Biochemist: The target is S-adenosylmethionine decarboxylase from the Patescibacteria group: MVIHETNQISNGVKKIYGKELILDLFECDPKIIRSKKKILEYSNKICNLIKMKKYGKPICERFGFGKDLTAGFSLVQLIESSLVSGHFSELWNQAFIDIFSCKLFDEKMATNFTKKFFKAKKIKNRVLIR

The starting nanobody, numbered sequentially along its chain, is: QLQLVESGGGLVQAGGSLRLSCTASGSTAAMGWFRQGPGKEREFVASIYWKTGTTYYADSVKGRFTISRDNAKNTLYLQMNSLKSEDTAVYYCAASEEYGPGGSFEHWGKGTRVTVSS

Predicted structure:
């Protein structure tokens, strides 16, 4: 545990452990969000973009067979400072992506790249300081 | 408070067609149709993003139902062709004022009944 991150110091400076970027993508290109190959390509490119070292191979598996309205691929890519994860909804052409890192990264650049990669017509981003 | 009023339900023979309408009292980001058959849970039928016109359909209605909109009249339509007895249900109009997860709608109409006789 980093002691400085758990202590709220008397001068009002707040310590942070890390940052989580939460991305909700709407009206994505179905050829991209339904493609394991493209999702794995995203995993690699986003990690390089935010300058995070990957740990191991990503997991990318399709779930929700049959009539599941949430069917699509789920992605997990460990990075040395945390992870990138997501779920890619086939029915609604939507993607829900989390990027959590204990290291600084440019969340605006990550947001813009992600929107462009999936050709989403709309993206909502939220940043959670932890 | 956004209001949604459905119309166009009725009795129709199997193989027939029917068009449902839903008028919204204000702006929406997405609208859709759900239905609830006798003794069944409410299920998704079709939806449309208002600005772009992008549509989505449940597998059970693809190729038979068409969702569309008239932006000037603030009205959503569902054209139902090749109707089957399984399509018998109360059809609900639903709307969301903002983008959100698929199938999530905050506003609901009171429904219009569709009965498909064999």
């Amino acid at each position: 545990m980093v002691i400085h991150e758990t202590n709220q110091i008397s001068n009002g400076v707040k310590k942070i452990y890390g940052k989580e970027l939460i991305l909700d993508l709407f009206e994505c290109d179905p050829k991209i969000i339904r493609s394991k190959k493209k999702i794995l390509e995203y995993s690699n490119k986003i990690c390089n973009l935010i300058k995070m070292k990957k740990y191991g191979k990503p997991i990318c598996e399709r779930f929700g067979f049959g009539k599941d309205l949430t069917a699509g691929f789920s992605l997990v890519q460990l990075i040395e400072s945390s992870l990138v994860s997501g779920h890619f909804s086939e029915l609604w052409n939507q993607a829900f992506i989390d990027i959590f890192s204990c290291k600084l990264f440019d969340e605006k650049m990550a947001t813009n790249f992600t929107k462009k990669f999936f050709k989403a017509k709309k993206i909502k981003n939220r940043v959670l300081i932890r | 408070q956004l209001q949604l009023v459905e119309s166009g339900g009725g009795l129709v023979q199997a193989g027939g067609s029917l068009r449902l309408s839903c008028t919204a009292s204000g702006s929406t980001a997405a609208m859709g149709w759900f239905r609830q058959g006798p003794g069944k849970e409410r299920e998704f039928v079709a939806s449309i993003y208002w600005k772009t016109g992008t549509t989505y359909y449940a597998d059970s209605v693809k190729g038979r139902f068409t969702i569309s909109r008239d932006n000037a009249k603030n009205t959503l339509y569902l054209q139902m062709n090749s109707l089957k007895s399984e399509d018998t249900a109360v059809y609900y109009c639903a709307a969301s004022e903002e983008y959100g997860p698929g199938g999530s709608f905050e506003h609901w109409g009171k429904g219009t009944r569709v009965t498909v006789s064999s």

Structural biologist: All structures and effects on binding here are predicted, not measured.

Biochemist: In the first trial, does G100V weaken or strengthen binding?

Structural biologist: Neither; predicted binding is steady. Valine keeps glycine's backbone hydrogen bond to target Q94, and binder P101 now rests against target F96. The mutation isn't kept.

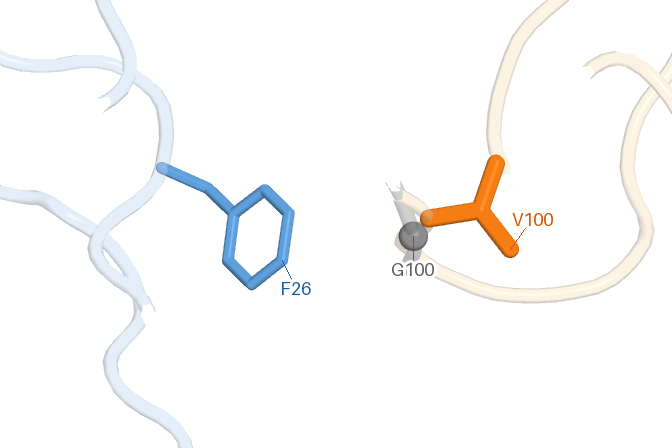
G100V near target F26, with old side chains gray, new ones orange and target residues blue. Dashes in these pictures mark polar contacts in a single prediction; only those that persist from model to model count as bonds in the text.

Biochemist: Does G100I/P101T weaken binding?

Structural biologist: Yes, in the prediction. Originally, G100 bonds to target Q94 and P101 grazes target F26, Q94 and F96. The variant can't be placed reliably; perhaps adjacent branched side chains distort the loop.

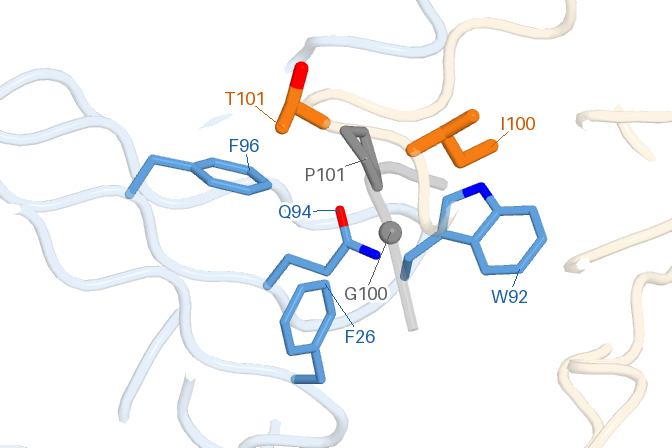
G100I/P101T beside target F26, W92, Q94 and F96.

Biochemist: Does the S47T/P101L variant lose affinity?

Structural biologist: Yes, predicted affinity drops. S47 only brushes target W92, as P101 does the patch around target F96. Both replacements add bulk, but their contacts are uncertain and neither can be singled out.

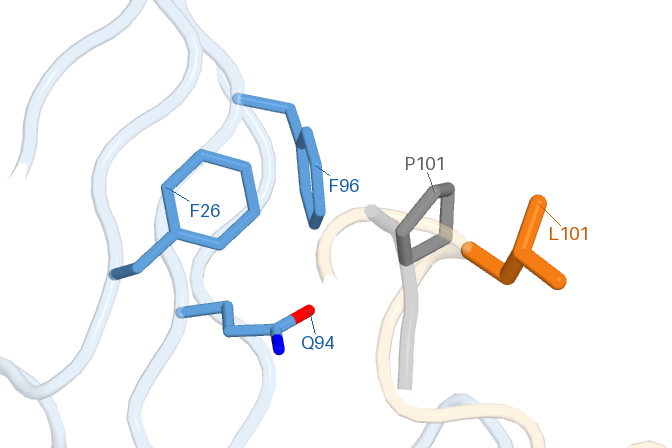
P101L beside target F26, Q94 and F96.

Biochemist: Say what Y56R does to the interaction.

Structural biologist: It loosens the modelled interaction. Tyrosine lies against target W92 and hydrogen-bonds to its backbone. Arginine yields no dependable arrangement, so a long, charged side chain may suit this spot poorly.

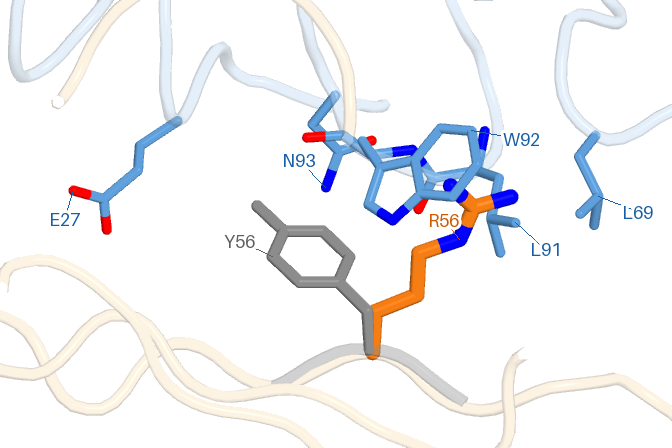
Y56R overlaid on the earlier pose, near target L91, W92 and N93.

Biochemist: Does G100V/P101G weaken or strengthen binding?

Structural biologist: It weakens predicted binding, leaving the bond to target Q94 and proline's light contacts in doubt. Since G100V alone is neutral, P101G looks responsible, possibly by making the loop too flexible.

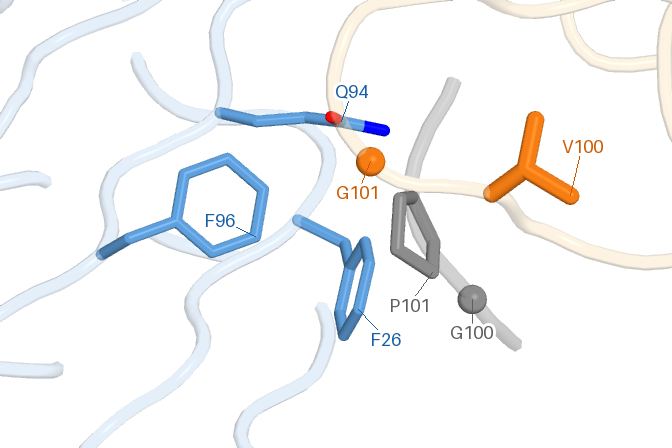
G100V/P101G beside target F26, Q94 and F96.

Biochemist: Does Y99I/G103S weaken binding?

Structural biologist: Yes, computed binding falls. Y99 nestles against target F26, E27 and K122 and hydrogen-bonds to E27 and K124, while G103 skims target W92. The new contacts are unclear, though losing tyrosine's ring and hydroxyl could matter.

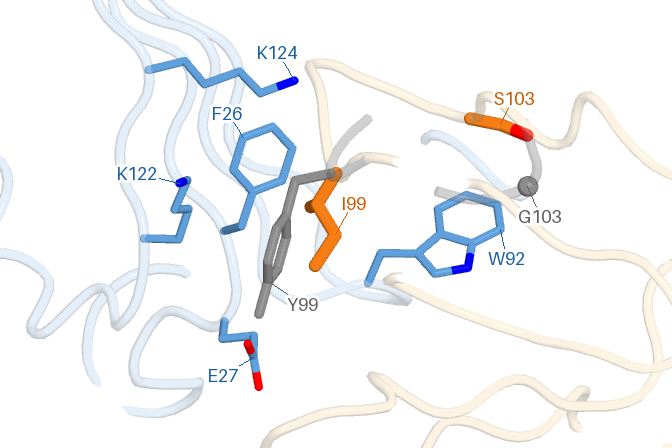
Y99I/G103S overlaid on the earlier pose, near target F26, E27, W92 and K122.

Biochemist: Does the Y49K/G100A variant lose affinity?

Structural biologist: Yes, a loss is predicted. Y49 leans on target E27, and both original residues hydrogen-bond to target Q94. Lysine might seem a good partner for that glutamate, yet the variant finds no convincing fit.

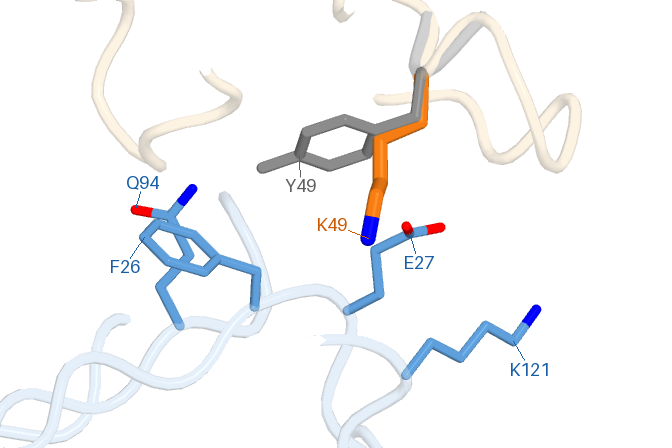
Y49K overlaid on the earlier pose, near target E27 and Q94.

Biochemist: Say what Y56Q/G100V does to the interaction.

Structural biologist: It greatly tightens the predicted interaction, giving the best design so far. Position 56 trades its contacts with target W92 for packing against target L91, and binder Y49 takes over bonding to the W92 backbone. V100 retains the backbone bond to target Q94. Binder F44 and P101 now meet target L69 and F96 respectively, while binder T54 loses its bond to target E27.

G100V alone is neutral, so Y56Q appears decisive, though it may need the valine. The smaller glutamine perhaps lets its neighbours settle closer.

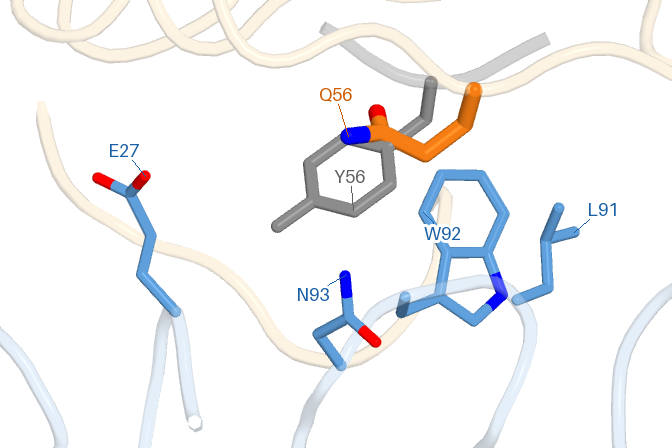
Y56Q beside target E27, L91, W92 and N93.

Biochemist: With both mutations carried forward, does G102R weaken or strengthen binding?

Structural biologist: It sharply weakens modelled binding. G102 bonds through its backbone to target Q94, whereas the arginine variant has no clear placement. That close approach may require glycine's small size or flexibility.

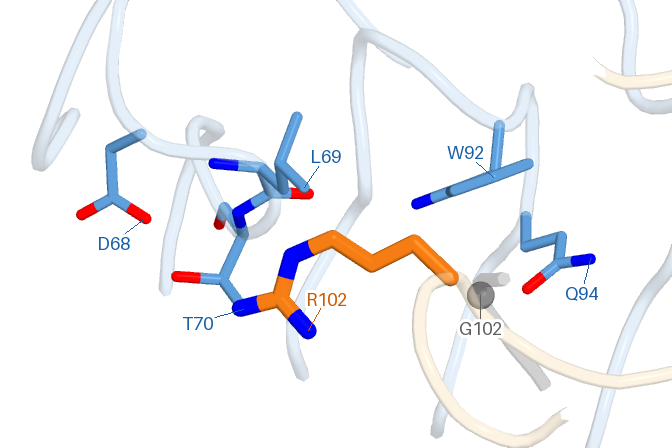
G102R near target D68, L69, W92 and Q94.

Biochemist: Does Y49H/G103F weaken binding?

Structural biologist: Yes, severely in the prediction. Y49 links target E27, W92 and Q94, and G103 grazes W92; afterwards, no contacts can be trusted. Histidine may fall short, phenylalanine may crowd the site, or both.

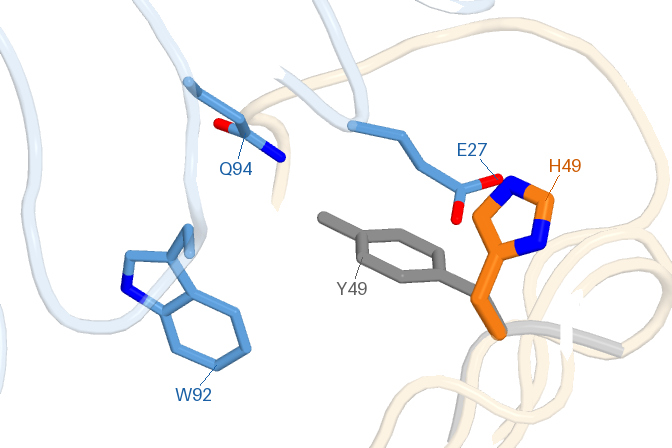
Y49H overlaid on the earlier pose, near target E27, W92 and Q94.

Biochemist: Does the Y49F/V100K variant lose affinity?

Structural biologist: Yes, predicted affinity plunges, and the geometry becomes uncertain. Phenylalanine lacks the hydroxyl for bonding to target W92 and Q94, while lysine adds charge where V100's backbone meets Q94. Either could be responsible.

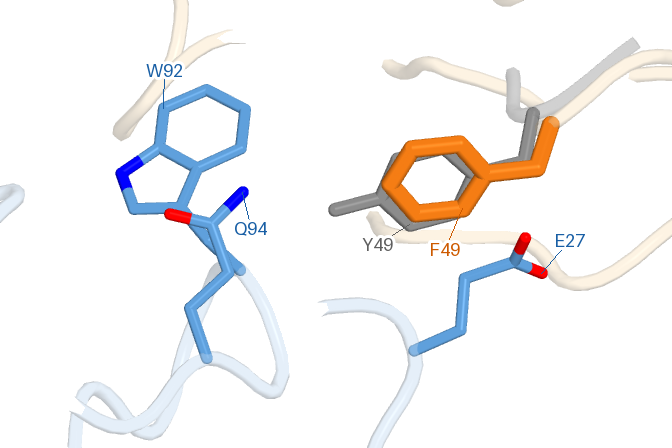
Y49F beside target E27, W92 and Q94.

Biochemist: Say what G103R does to the interaction.

Structural biologist: It greatly loosens the computed interaction. Glycine makes only glancing contact with target W92, yet arginine leaves the complex poorly defined. There may be little room for a side chain here.

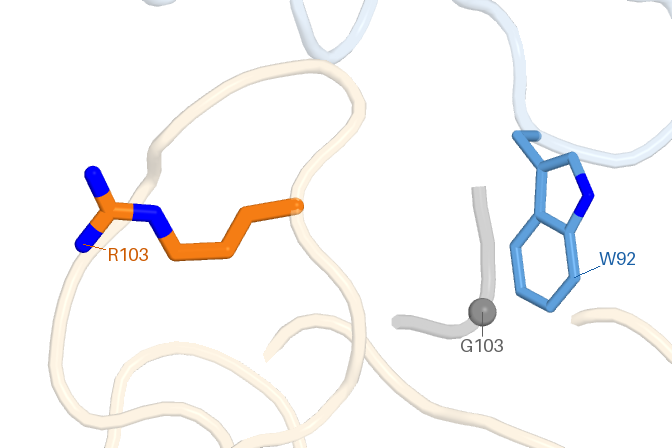
G103R overlaid on the earlier pose, near target W92.

Biochemist: Does Y99F/G102D weaken or strengthen binding?

Structural biologist: It weakens predicted binding drastically, with no reliable new contacts. Phenylalanine removes the hydroxyl that probably bonds to target E27, and aspartate adds bulk and charge where G102 bonds to target Q94. Their effects can't be separated.

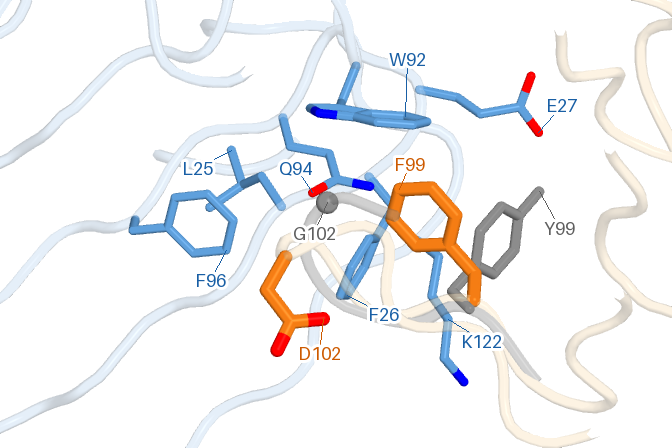
Y99F/G102D overlaid on the earlier pose, near target F26, E27, Q94 and K122.

Biochemist: Does Y49S weaken binding?

Structural biologist: Yes, binding is expected to be far weaker, and the nanobody's position is unresolved. Serine keeps a hydroxyl but is probably too short to bridge target E27, W92 and Q94 as tyrosine does.

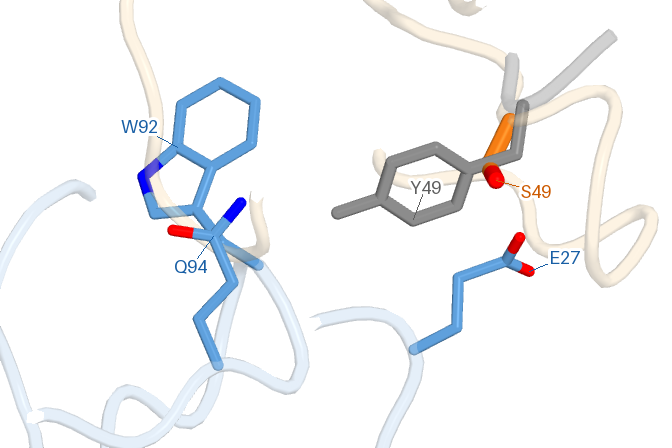
Y49S overlaid on the earlier pose, near target E27, W92 and Q94.

Biochemist: Does the T52S/P101A variant lose affinity?

Structural biologist: No, it gains predicted affinity and becomes the best design so far. Serine keeps threonine's hydrogen bond to target E27 without the packing, and alanine sits against target F96 as proline does. No new contact explains the gain, and neither mutation can take sole credit.

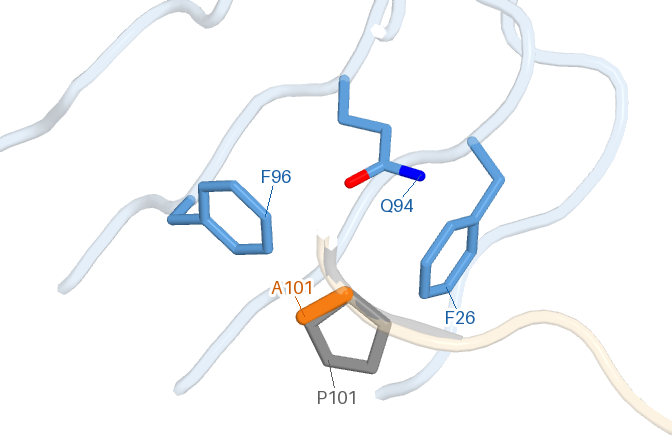
P101A beside target F26, Q94 and F96.

Biochemist: Building on that pair, say what S52K/Y99D does to the interaction.

Structural biologist: It loosens the modelled interaction severely. S52 and Y99 both hydrogen-bond to target E27, and the variant has no credible placement. Aspartate may repel that glutamate and forfeit aromatic packing, while lysine may be too long.

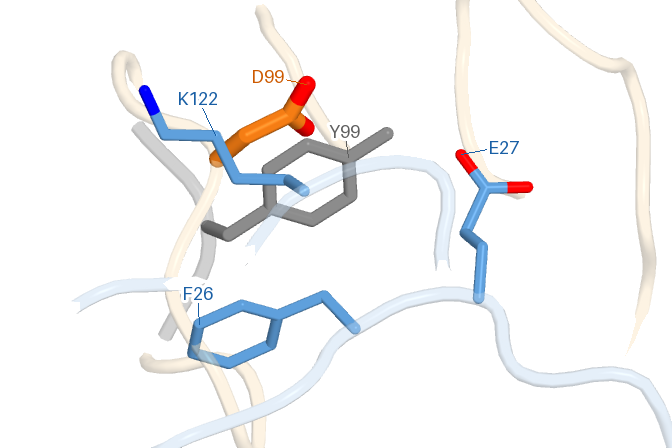
Y99D overlaid on the earlier pose, near target F26, E27 and K122.

Biochemist: Does S52F/G102L weaken or strengthen binding?

Structural biologist: It greatly weakens predicted binding. Small residues bonding to target E27 and Q94 give way to bulky hydrophobic ones whose contacts can't be assigned. Crowding at either site is plausible.

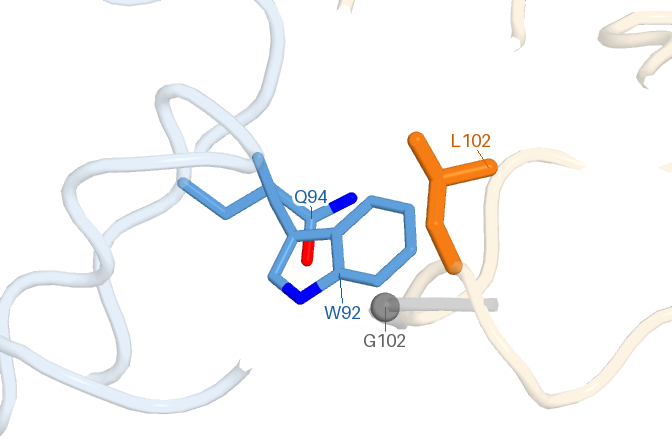
G102L beside target W92 and Q94.

Biochemist: Does S104Q weaken binding?

Structural biologist: No, it strengthens computed binding and is kept. Neither serine nor glutamine touches the target consistently, so the contacts don't explain why.

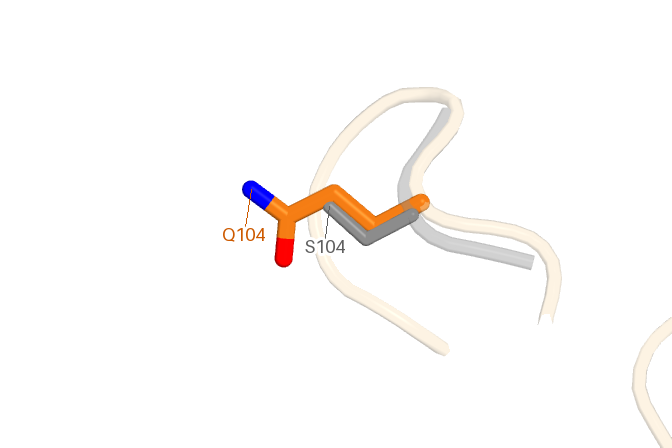
S104Q, with no target residue close enough to draw.

Biochemist: Which design is best overall?

Structural biologist: The one carrying T52S/Y56Q/G100V/P101A/S104Q, predicted to bind far better than the start: QLQLVESGGGLVQAGGSLRLSCTASGSTAAMGWFRQGPGKEREFVASIYWKSGTTQYADSVKGRFTISRDNAKNTLYLQMNSLKSEDTAVYYCAASEEYVAGGQFEHWGKGTRVTVSS

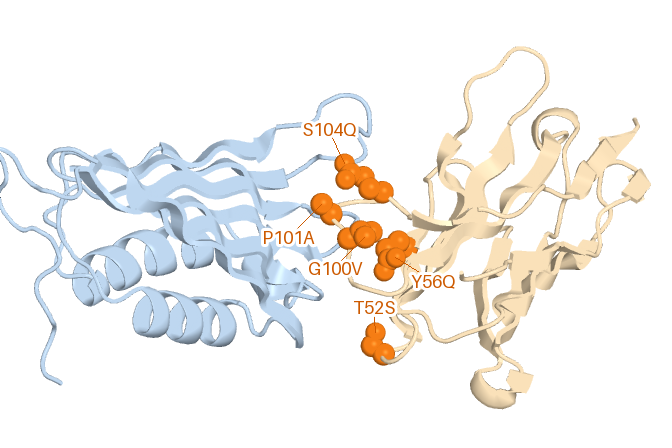
The final complex, with the target pale blue, the binder pale orange and side chains that differ from the start as orange spheres.

Biochemist: What does this target want from a binder?

Structural biologist: The predictions favor tyrosines at binder positions 49 and 99, combining ring packing with hydrogen bonds. Y49 bridges target E27, W92 and Q94. Y99 lies against target F26, E27 and K122, bonding to E27 and, through its backbone, to K124. Around them, they favor a small hydroxyl side chain at 52 for target E27, glutamine at 56 against target L91, and F44 against target L69, L91 and W92.

In the binder's loop, V100 and G102 offer their backbones to target Q94, compact A101 meets target F96, and glutamine is preferred at 104 for unclear reasons. The predictions disfavor arginine at 56, bulk at 102 or 103, and replacing either tyrosine, although the evidence for Y99 comes only from paired mutations.